Mutating an antibody against 4a-hydroxytetrahydrobiopterin dehydratase

The target, 4a-hydroxytetrahydrobiopterin dehydratase from Fibrobacter sp., possibly one domain of it: MDLKKMHCSPLSADAKPLNDNEENDLIKELKDWKLNREEVHKLTRTVKTETFPDAINLIGLLARVSQEEQHHPDLHLYYNKLVLDLYSHKAGGLTMNDFILAAKFGELIESVRH

The starting antibody Fv: VH: QVQLQESGPGLVAPSQSLSITCTVSGFSLTDYRVNWVRQPPGKGLEWLGMIRQKGKTKYNSALKSRLSISKDNSKSQVFLKMNSLHTDDTARYYCARQNRNALDYWGQGTTVTVSS VL: DIVLTQSPASLSASVGETVTITCRASGNATLLLAWYQQKQGKSPQLLVYYIDNLFDGVPSRFSGSGSGTQYSLKINSLQPDDFGSYYCQHSSKRITFGGGTKLEIK

The predicted pose of the binder on its target:
């Protein structure tokens, strides 16, 4: 399965989140993302950039992919530290869309690290 | 106004070393990366390397053993050194500022001819 | 590293025509593809970054497009000042340039 080549799709009105076993299987396809199960289940990744402008530029790049996929992260920026949280609000947890977007974000983050 | 300007030796003998200085203005070297690119006469662009805001460098893998890039933030200068010159190192040498994925401002370049 | 292959290597066109220059990447270039114009005897100038974002001051008759391994620069209503060489560029760990396309006015 190559998550970064897939595309997010609109959730049905009765969409349900993935179960824990599905989450455990899918997280194996991601690098540097953590499953956070303290409240609503979400994927979390922290990225530290060399400078604040680099962080702003990275946000712009991630925003473009988010708009294309019509699925969006929560973004928390602390100077040059960017914390990304992904979950599907409509489903109340994680869906395939969250793992797809996490994989696409991962590819971009690795591409700009240099 | 963002500006970059290269200053180099012009003519250099084979086996010697090349040193070029890029002087920048209108931005800080602590905010932006600077790249070096060369262009042999009548040929395309070849990336040489870059120096990051905090001073780490990356080089063209084919040329890495001969290249050194450094900078002086307080003087707004970036330095390129290339050792063991060959006649095929004859080219116009540019420094350019990197913003995002691209080189948004370039110096006018300086021609270096390697000839005995 | 991603290898970029431009085509055509040279192109002749008349003023007012629309031309397209292509750039093929050896792998997924993502959004990290840019285009430059270089007029004879001058430094390269940035035209497009992130595939399709025009750099400041670039006329809207220029446009970039593409995804995956295929990318294009389109010039609508070609002007006399548009001839020169065009380069695509990818940026990841290292920067790589395409071989260039020379655009000549008929």
């Amino acid at each position: 399965m190559d998550l970064k080549k897939m595309h997010c799709s609109p959730l049905s009105a009765d969409a349900k989140p993935l179960n824990d076993n599905e989450e455990n299987d899918l997280i194996k396809e991601l690098k540097d993302w953590k499953l956070n199960r303290e409240e609503v289940h979400k994927l979390t990744r922290t990225v530290k950039t060399e400078t604040f402008p680099d962080a702003i530029n990275l946000i712009g790049l991630l925003a473009r992919v988010s708009q294309e996929e019509q699925h969006h992260p929560d973004l928390h920026l602390y100077y040059n530290k960017l914390v990304l949280d992904l979950y599907s609000h409509k489903a109340g947890g994680l869906t395939m869309n969250d793992f797809i977007l996490a994989a696409k974000f991962g590819e971009l983050i690795e591409s700009v690290r240099h | 106004q963002v500006q970059l300007q290269e200053s180099g030796p012009g003519l250099v003998a084979p086996s010697q070393s090349l040193s070029i200085t890029c002087t920048v203005s209108g931005f800080s070297l602590t905010d932006y990366r600077v790249n070096w690119v060369r262009q042999p006469p009548g040929k395309g662009l070849e990336w040489l390397g870059m120096i990051r805001q905090k001073g780490k460098t990356k080089y063209n893998s084919a040329l890495k053993s001969r290249l050194s890039i450094s900078k002086d933030n307080s003087k707004s200068q970036v330095f390129l050194k290339m050792n063991s010159l060959h006649t095929d190192d004859t080219a116009r040498y540019y420094c350019a500022r990197q913003n995002r994925n691209a080189l948004d401002y370039w110096g006018q370049g300086t021609t270096v001819t390697v000839s005995s | 590293d991603i290898v970029l292959t431009q085509s055509p290597a040279s192109l002749s066109a008349s003023v007012g025509e629309t031309v397209t220059i292509t750039c093929r990447a050896s792998g997924n270039a993502t959004l990290l593809l840019a285009w430059y114009q270089q007029k004879q005897g001058k430094s390269p100038q940035l035209l497009v970054y992130y595939i399709d974002n025009l750099f400041d001051g670039v006329p809207s008759r220029f446009s970039g497009s593409g995804s995956g391994t295929q990318y294009s620069l389109k010039i609508n209503s070609l002007q006399p000042d548009d001839f020169g060489s065009y380069y695509c560029q990818h940026s990841s760990k290292r920067i790589t340039f395409g071989g260039g396309t020379k655009l000549e006015i008929k």

The target site includes loop residues E50 and T51, a helical face from D54 to V65, and the end of the chain from E107 to H114. Residues are numbered sequentially along each chain, without an antibody numbering scheme. All structures and binding outcomes here are computed, not measured. Each trial is compared with the working design, the best so far, and its mutations are dropped unless said to be kept.

1. What does heavy-chain G55R with light-chain Y50F do? Predicted affinity is much lower, and no reliable pose emerges. G55, in CDR-H2, only grazes target E50, while Y50, in CDR-L2, lies against target L61 and makes a backbone hydrogen bond to R64. Replacing a flexible glycine or losing the tyrosine hydroxyl could be responsible.

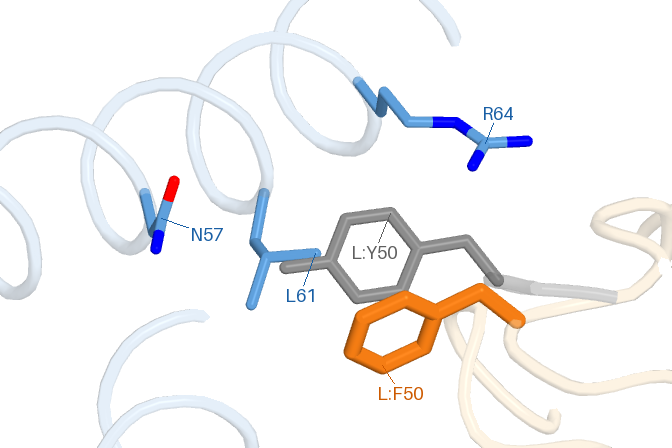
Light-chain Y50F near target N57, L61 and R64, with the old side chain gray, the new one orange and target residues blue. Here and below, any dashes link polar atoms that lie close in one sampled model; only those that persist from model to model count as bonds in the text.

2. How does light-chain L31I/L32P fare? The modelled interaction gets much weaker, leaving the pose uncertain. These CDR-L1 leucines share target L61, with L31 also covering R64, and L32 covering S111 and V112. Proline may distort the loop, or isoleucine's branching may spoil the fit.

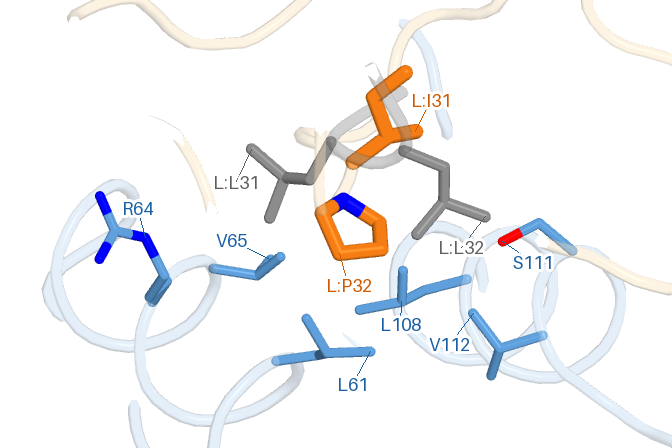
Light-chain L31I/L32P near target L61, R64, S111 and V112.

3. What follows from heavy-chain R52S? It is predicted to weaken binding greatly, with no dependable pose. R52, in CDR-H2, forms a salt bridge with target E50 and a hydrogen bond to the R113 backbone. Serine is too short to span both, and this design probably relies on that link.

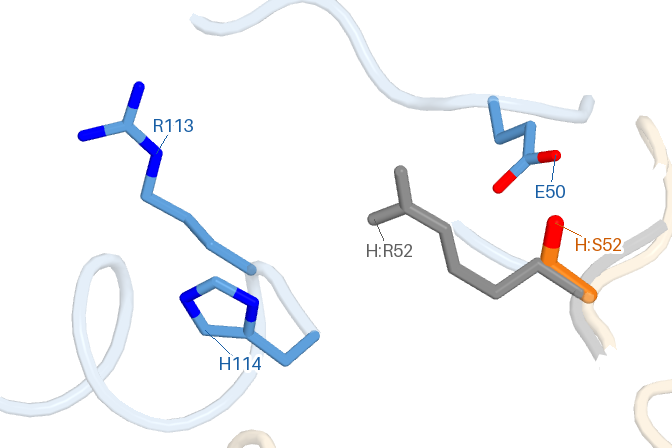
Heavy-chain R52S, laid onto the earlier design's pose, near target E50, R113 and H114.

4. And light-chain D52Y? It is computed to be highly unfavorable, and the complex cannot be placed with confidence. D52, in CDR-L2, forms a salt bridge with target R64. Tyrosine removes the negative charge and adds bulk, both plausible costs.

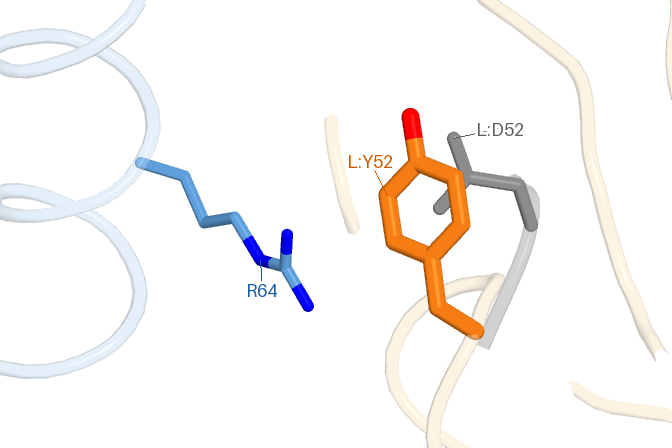
Light-chain D52Y near target R64.

5. What about heavy-chain Q53E? Predicted affinity is far lower, with no trustworthy pose. Q53, in CDR-H2, rests against target E50 and T51 and hydrogen-bonds to D54. Glutamate has a similar shape, but lacks the amide donor and is probably repelled by the two target acids.

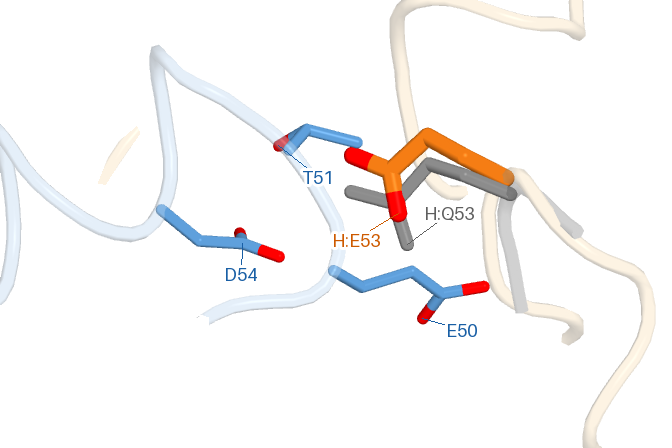
Heavy-chain Q53E near target E50, T51 and D54.

6. How does heavy-chain K58Y compare? It is predicted to be strongly deleterious, and the pose is unresolved. K58, in CDR-H2, only brushes target H114, so its contacts do not explain so large an effect.

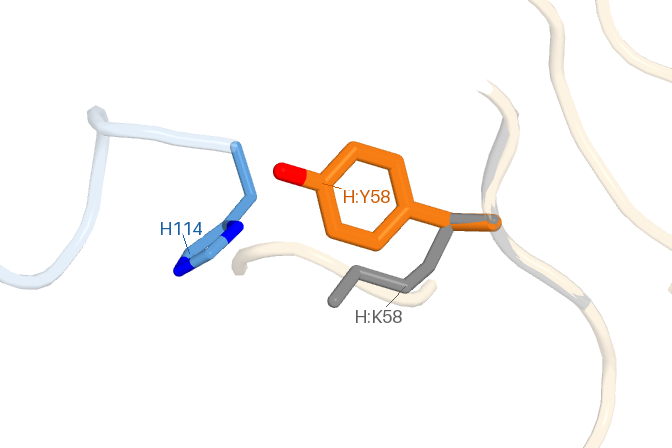
Heavy-chain K58Y, laid onto the earlier design's pose, near target H114.

7. What happens with heavy-chain Q98E? Predicted affinity is higher, and the mutation is kept in the working design. Neither side chain at this CDR-H3 position steadily touches the target here, and light-chain N53 loses its hydrogen bond to target R64. The contacts leave the gain unexplained.

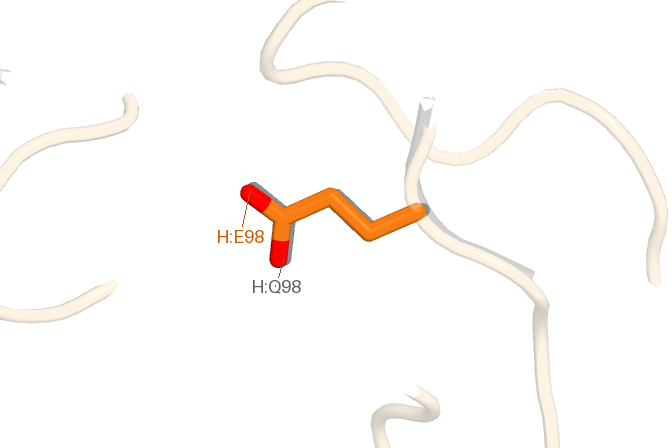
Heavy-chain Q98E, with no target residue close enough to draw.

8. What does light-chain L32F/K93R bring? The modelled interaction gets far weaker. F32 retains leucine's contacts with target S111 and V112 and adds L61 and L108. R93, in CDR-L3, stays against target H114 and adds a backbone hydrogen bond to it, while heavy-chain N99 gains a hydrogen bond to target N57. Extra contacts need not mean a better fit: the ring may crowd the patch, though this pair cannot isolate it.

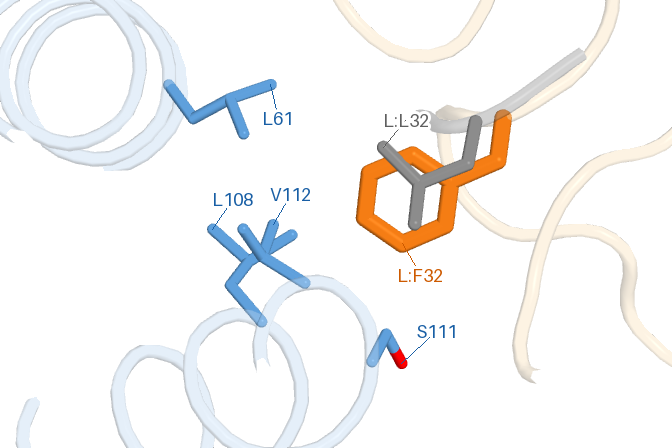
Light-chain L32F near target L61, L108, S111 and V112.

9. How about heavy-chain T30N with light-chain D52G? The pair is predicted to weaken binding. Heavy-chain position 30, in CDR-H1, has only marginal contact with target T51 before and after. G52 gives up the salt bridge to target R64, the likelier cause given trial 4.

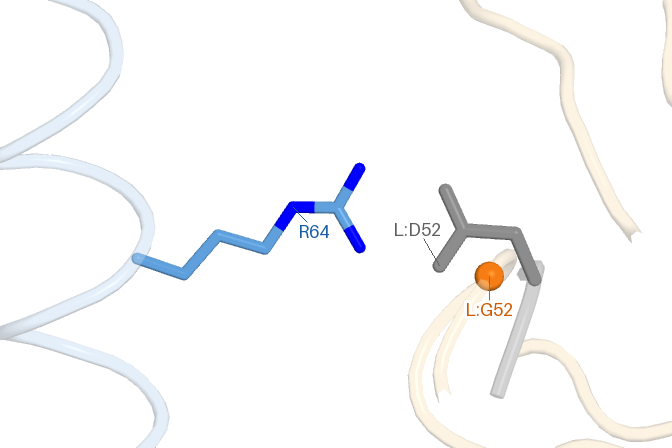
Light-chain D52G near target R64.

10. Where does light-chain K93L lead? It is predicted to be neutral. Leucine lies against target H114 as lysine does, and light-chain L32 picks up contact with target L61. The positive charge at position 93 seems dispensable.

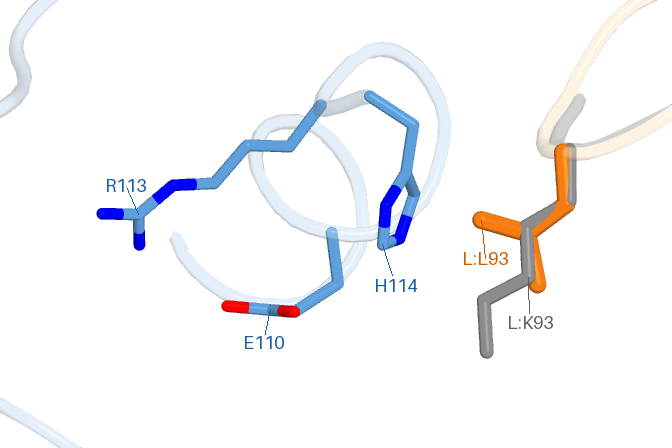
Light-chain K93L near target E110, R113 and H114.

11. What comes of light-chain L32S/D52Q? Predicted affinity is much lower, and no credible pose is found. Serine offers little nonpolar surface to target S111 and V112, and glutamine cannot replace the salt bridge to R64. Either loss could contribute.

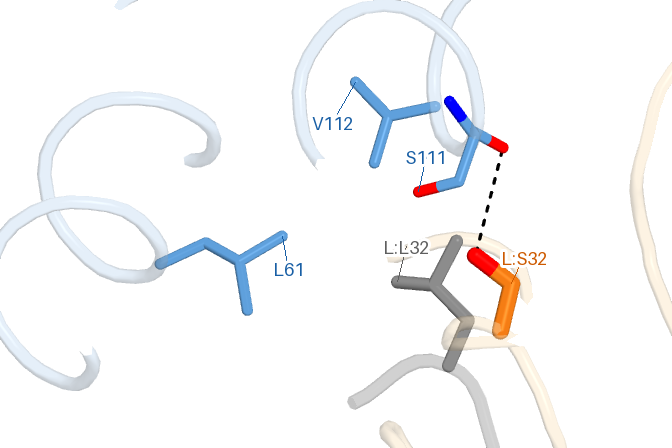
Light-chain L32S near target L61, S111 and V112.

12. And light-chain L32E alone? It is computed to be very unfavorable, with the pose left in doubt. Glutamate would put a charge where leucine meets target S111 and V112, near L61 and L108. Together, the position 32 variants suggest that both greasiness and shape matter.

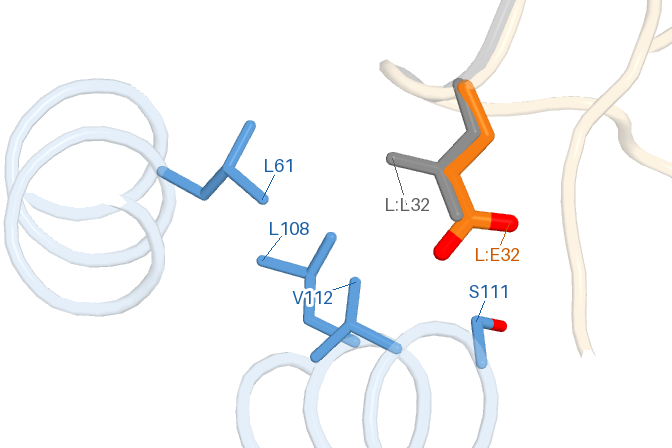
Light-chain L32E, laid onto the earlier design's pose, near target L61, L108, S111 and V112.

13. What is the effect of light-chain T30I? Predicted affinity is about the same. In CDR-L1, isoleucine retains threonine's contact with target E107 and also reaches L108. The hydroxyl appears unnecessary, and the added contact brings no evident gain.

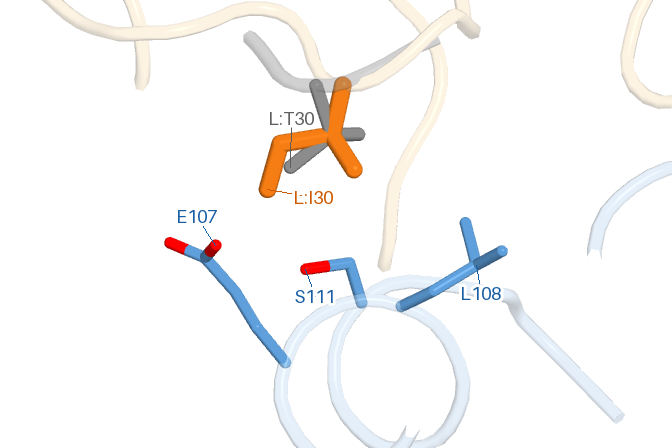
Light-chain T30I near target E107, L108 and S111.

14. What does heavy-chain D31N with light-chain T30L do? The modelled interaction gets stronger, and both join the working design. N31, in CDR-H1, loses aspartate's faint contact with target T51, while L30 stays against target E107.

Elsewhere, heavy-chain R33 gains a salt bridge with target D54 but nears the like-charged R113, and heavy-chain N35 hydrogen-bonds to R113. Heavy-chain R52 releases the target R113 backbone, and light-chain K93 stops resting on target H114. Removing an acid from beside this acidic patch may help, but neither mutation can be credited alone.

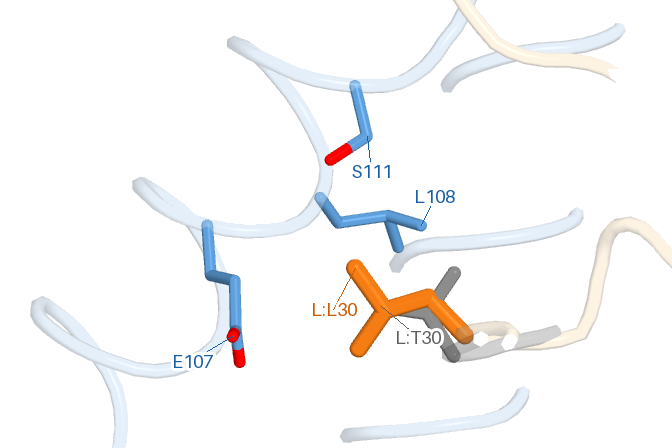
Light-chain T30L near target E107, L108 and S111.

15. How does light-chain K93R fare by itself? The modelled interaction is essentially unchanged. Arginine retains lysine's backbone hydrogen bond to target R113 and adds a hydrogen bond to the E110 backbone. This tolerance points toward L32F as the cost in trial 8, although the background differs.

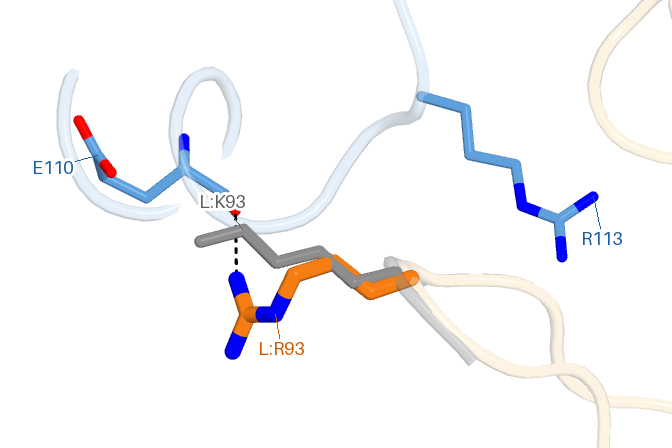
Light-chain K93R near target E110 and R113.

16. What does heavy-chain R52S do in this background? It is predicted to be beneficial and is kept. Serine hydrogen-bonds to target E50, replacing arginine's packing and salt bridge. Heavy-chain R33 no longer crowds target R113, light-chain K93 gains a backbone-to-backbone hydrogen bond with target S111, and heavy-chain Q53 stops resting on target E50. Unlike in trial 3, R52 has already lost its hold on R113, so removing it may cost less and ease the crowding of positive charge.

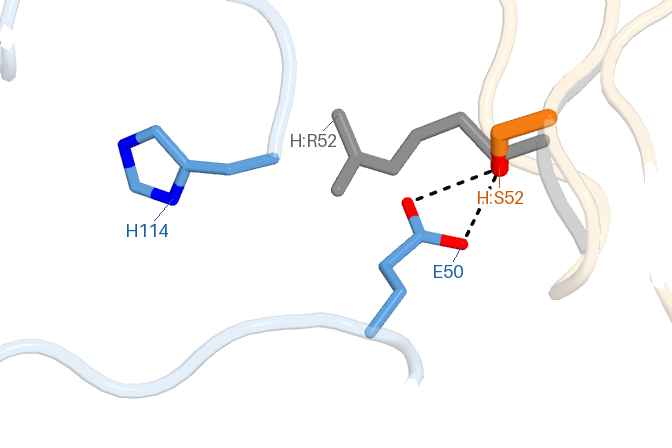
Heavy-chain R52S near target E50 and H114.

The best design carries heavy-chain D31N/R52S/Q98E and light-chain T30L. Its predicted affinity is far higher than at the start, and its interface is modelled with confidence.

Its sequences: VH: QVQLQESGPGLVAPSQSLSITCTVSGFSLTNYRVNWVRQPPGKGLEWLGMISQKGKTKYNSALKSRLSISKDNSKSQVFLKMNSLHTDDTARYYCARENRNALDYWGQGTTVTVSS VL: DIVLTQSPASLSASVGETVTITCRASGNALLLLAWYQQKQGKSPQLLVYYIDNLFDGVPSRFSGSGSGTQYSLKINSLQPDDFGSYYCQHSSKRITFGGGTKLEIK

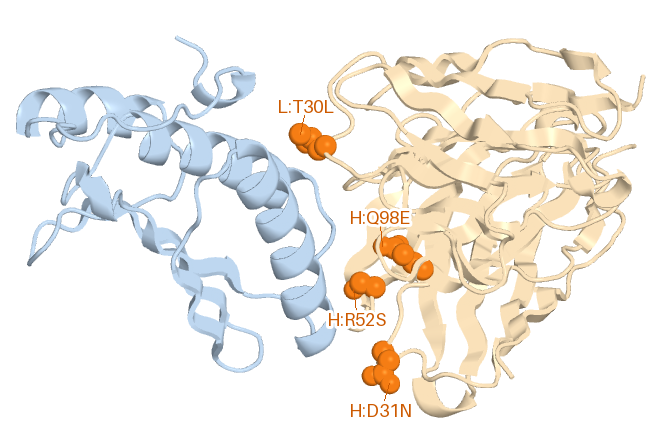
The final complex, target pale blue and binder pale orange, with side chains that differ from the start as orange spheres.

The predictions favor a binder that surrounds target R113. In the final model, heavy-chain E98 forms a salt bridge with it, heavy-chain N35 and light-chain S92 and K93 hydrogen-bond to it, and heavy-chain M50 and light-chain I95 rest against it. Target E50 and D54 suit hydrogen-bond donors, supplied by heavy-chain S52 and Q53, with heavy-chain R33 adding positive charge at D54.

Along the helices, the predictions favor an acid at light-chain 52 facing target R64, and leucine at light-chain 32 against target S111 and V112. Light-chain L31 and Y50 cover target L61 and are changed only in pairs, so their individual roles are less certain. Light-chain positions 30 and 93 tolerate some variety.

The predictions disfavor an acid at heavy-chain 53, tyrosine at heavy-chain 58, a charge or probably a bulky ring at light-chain 32, and loss of the R64 salt bridge. They favor serine at heavy-chain 52 only once other residues hold target R113.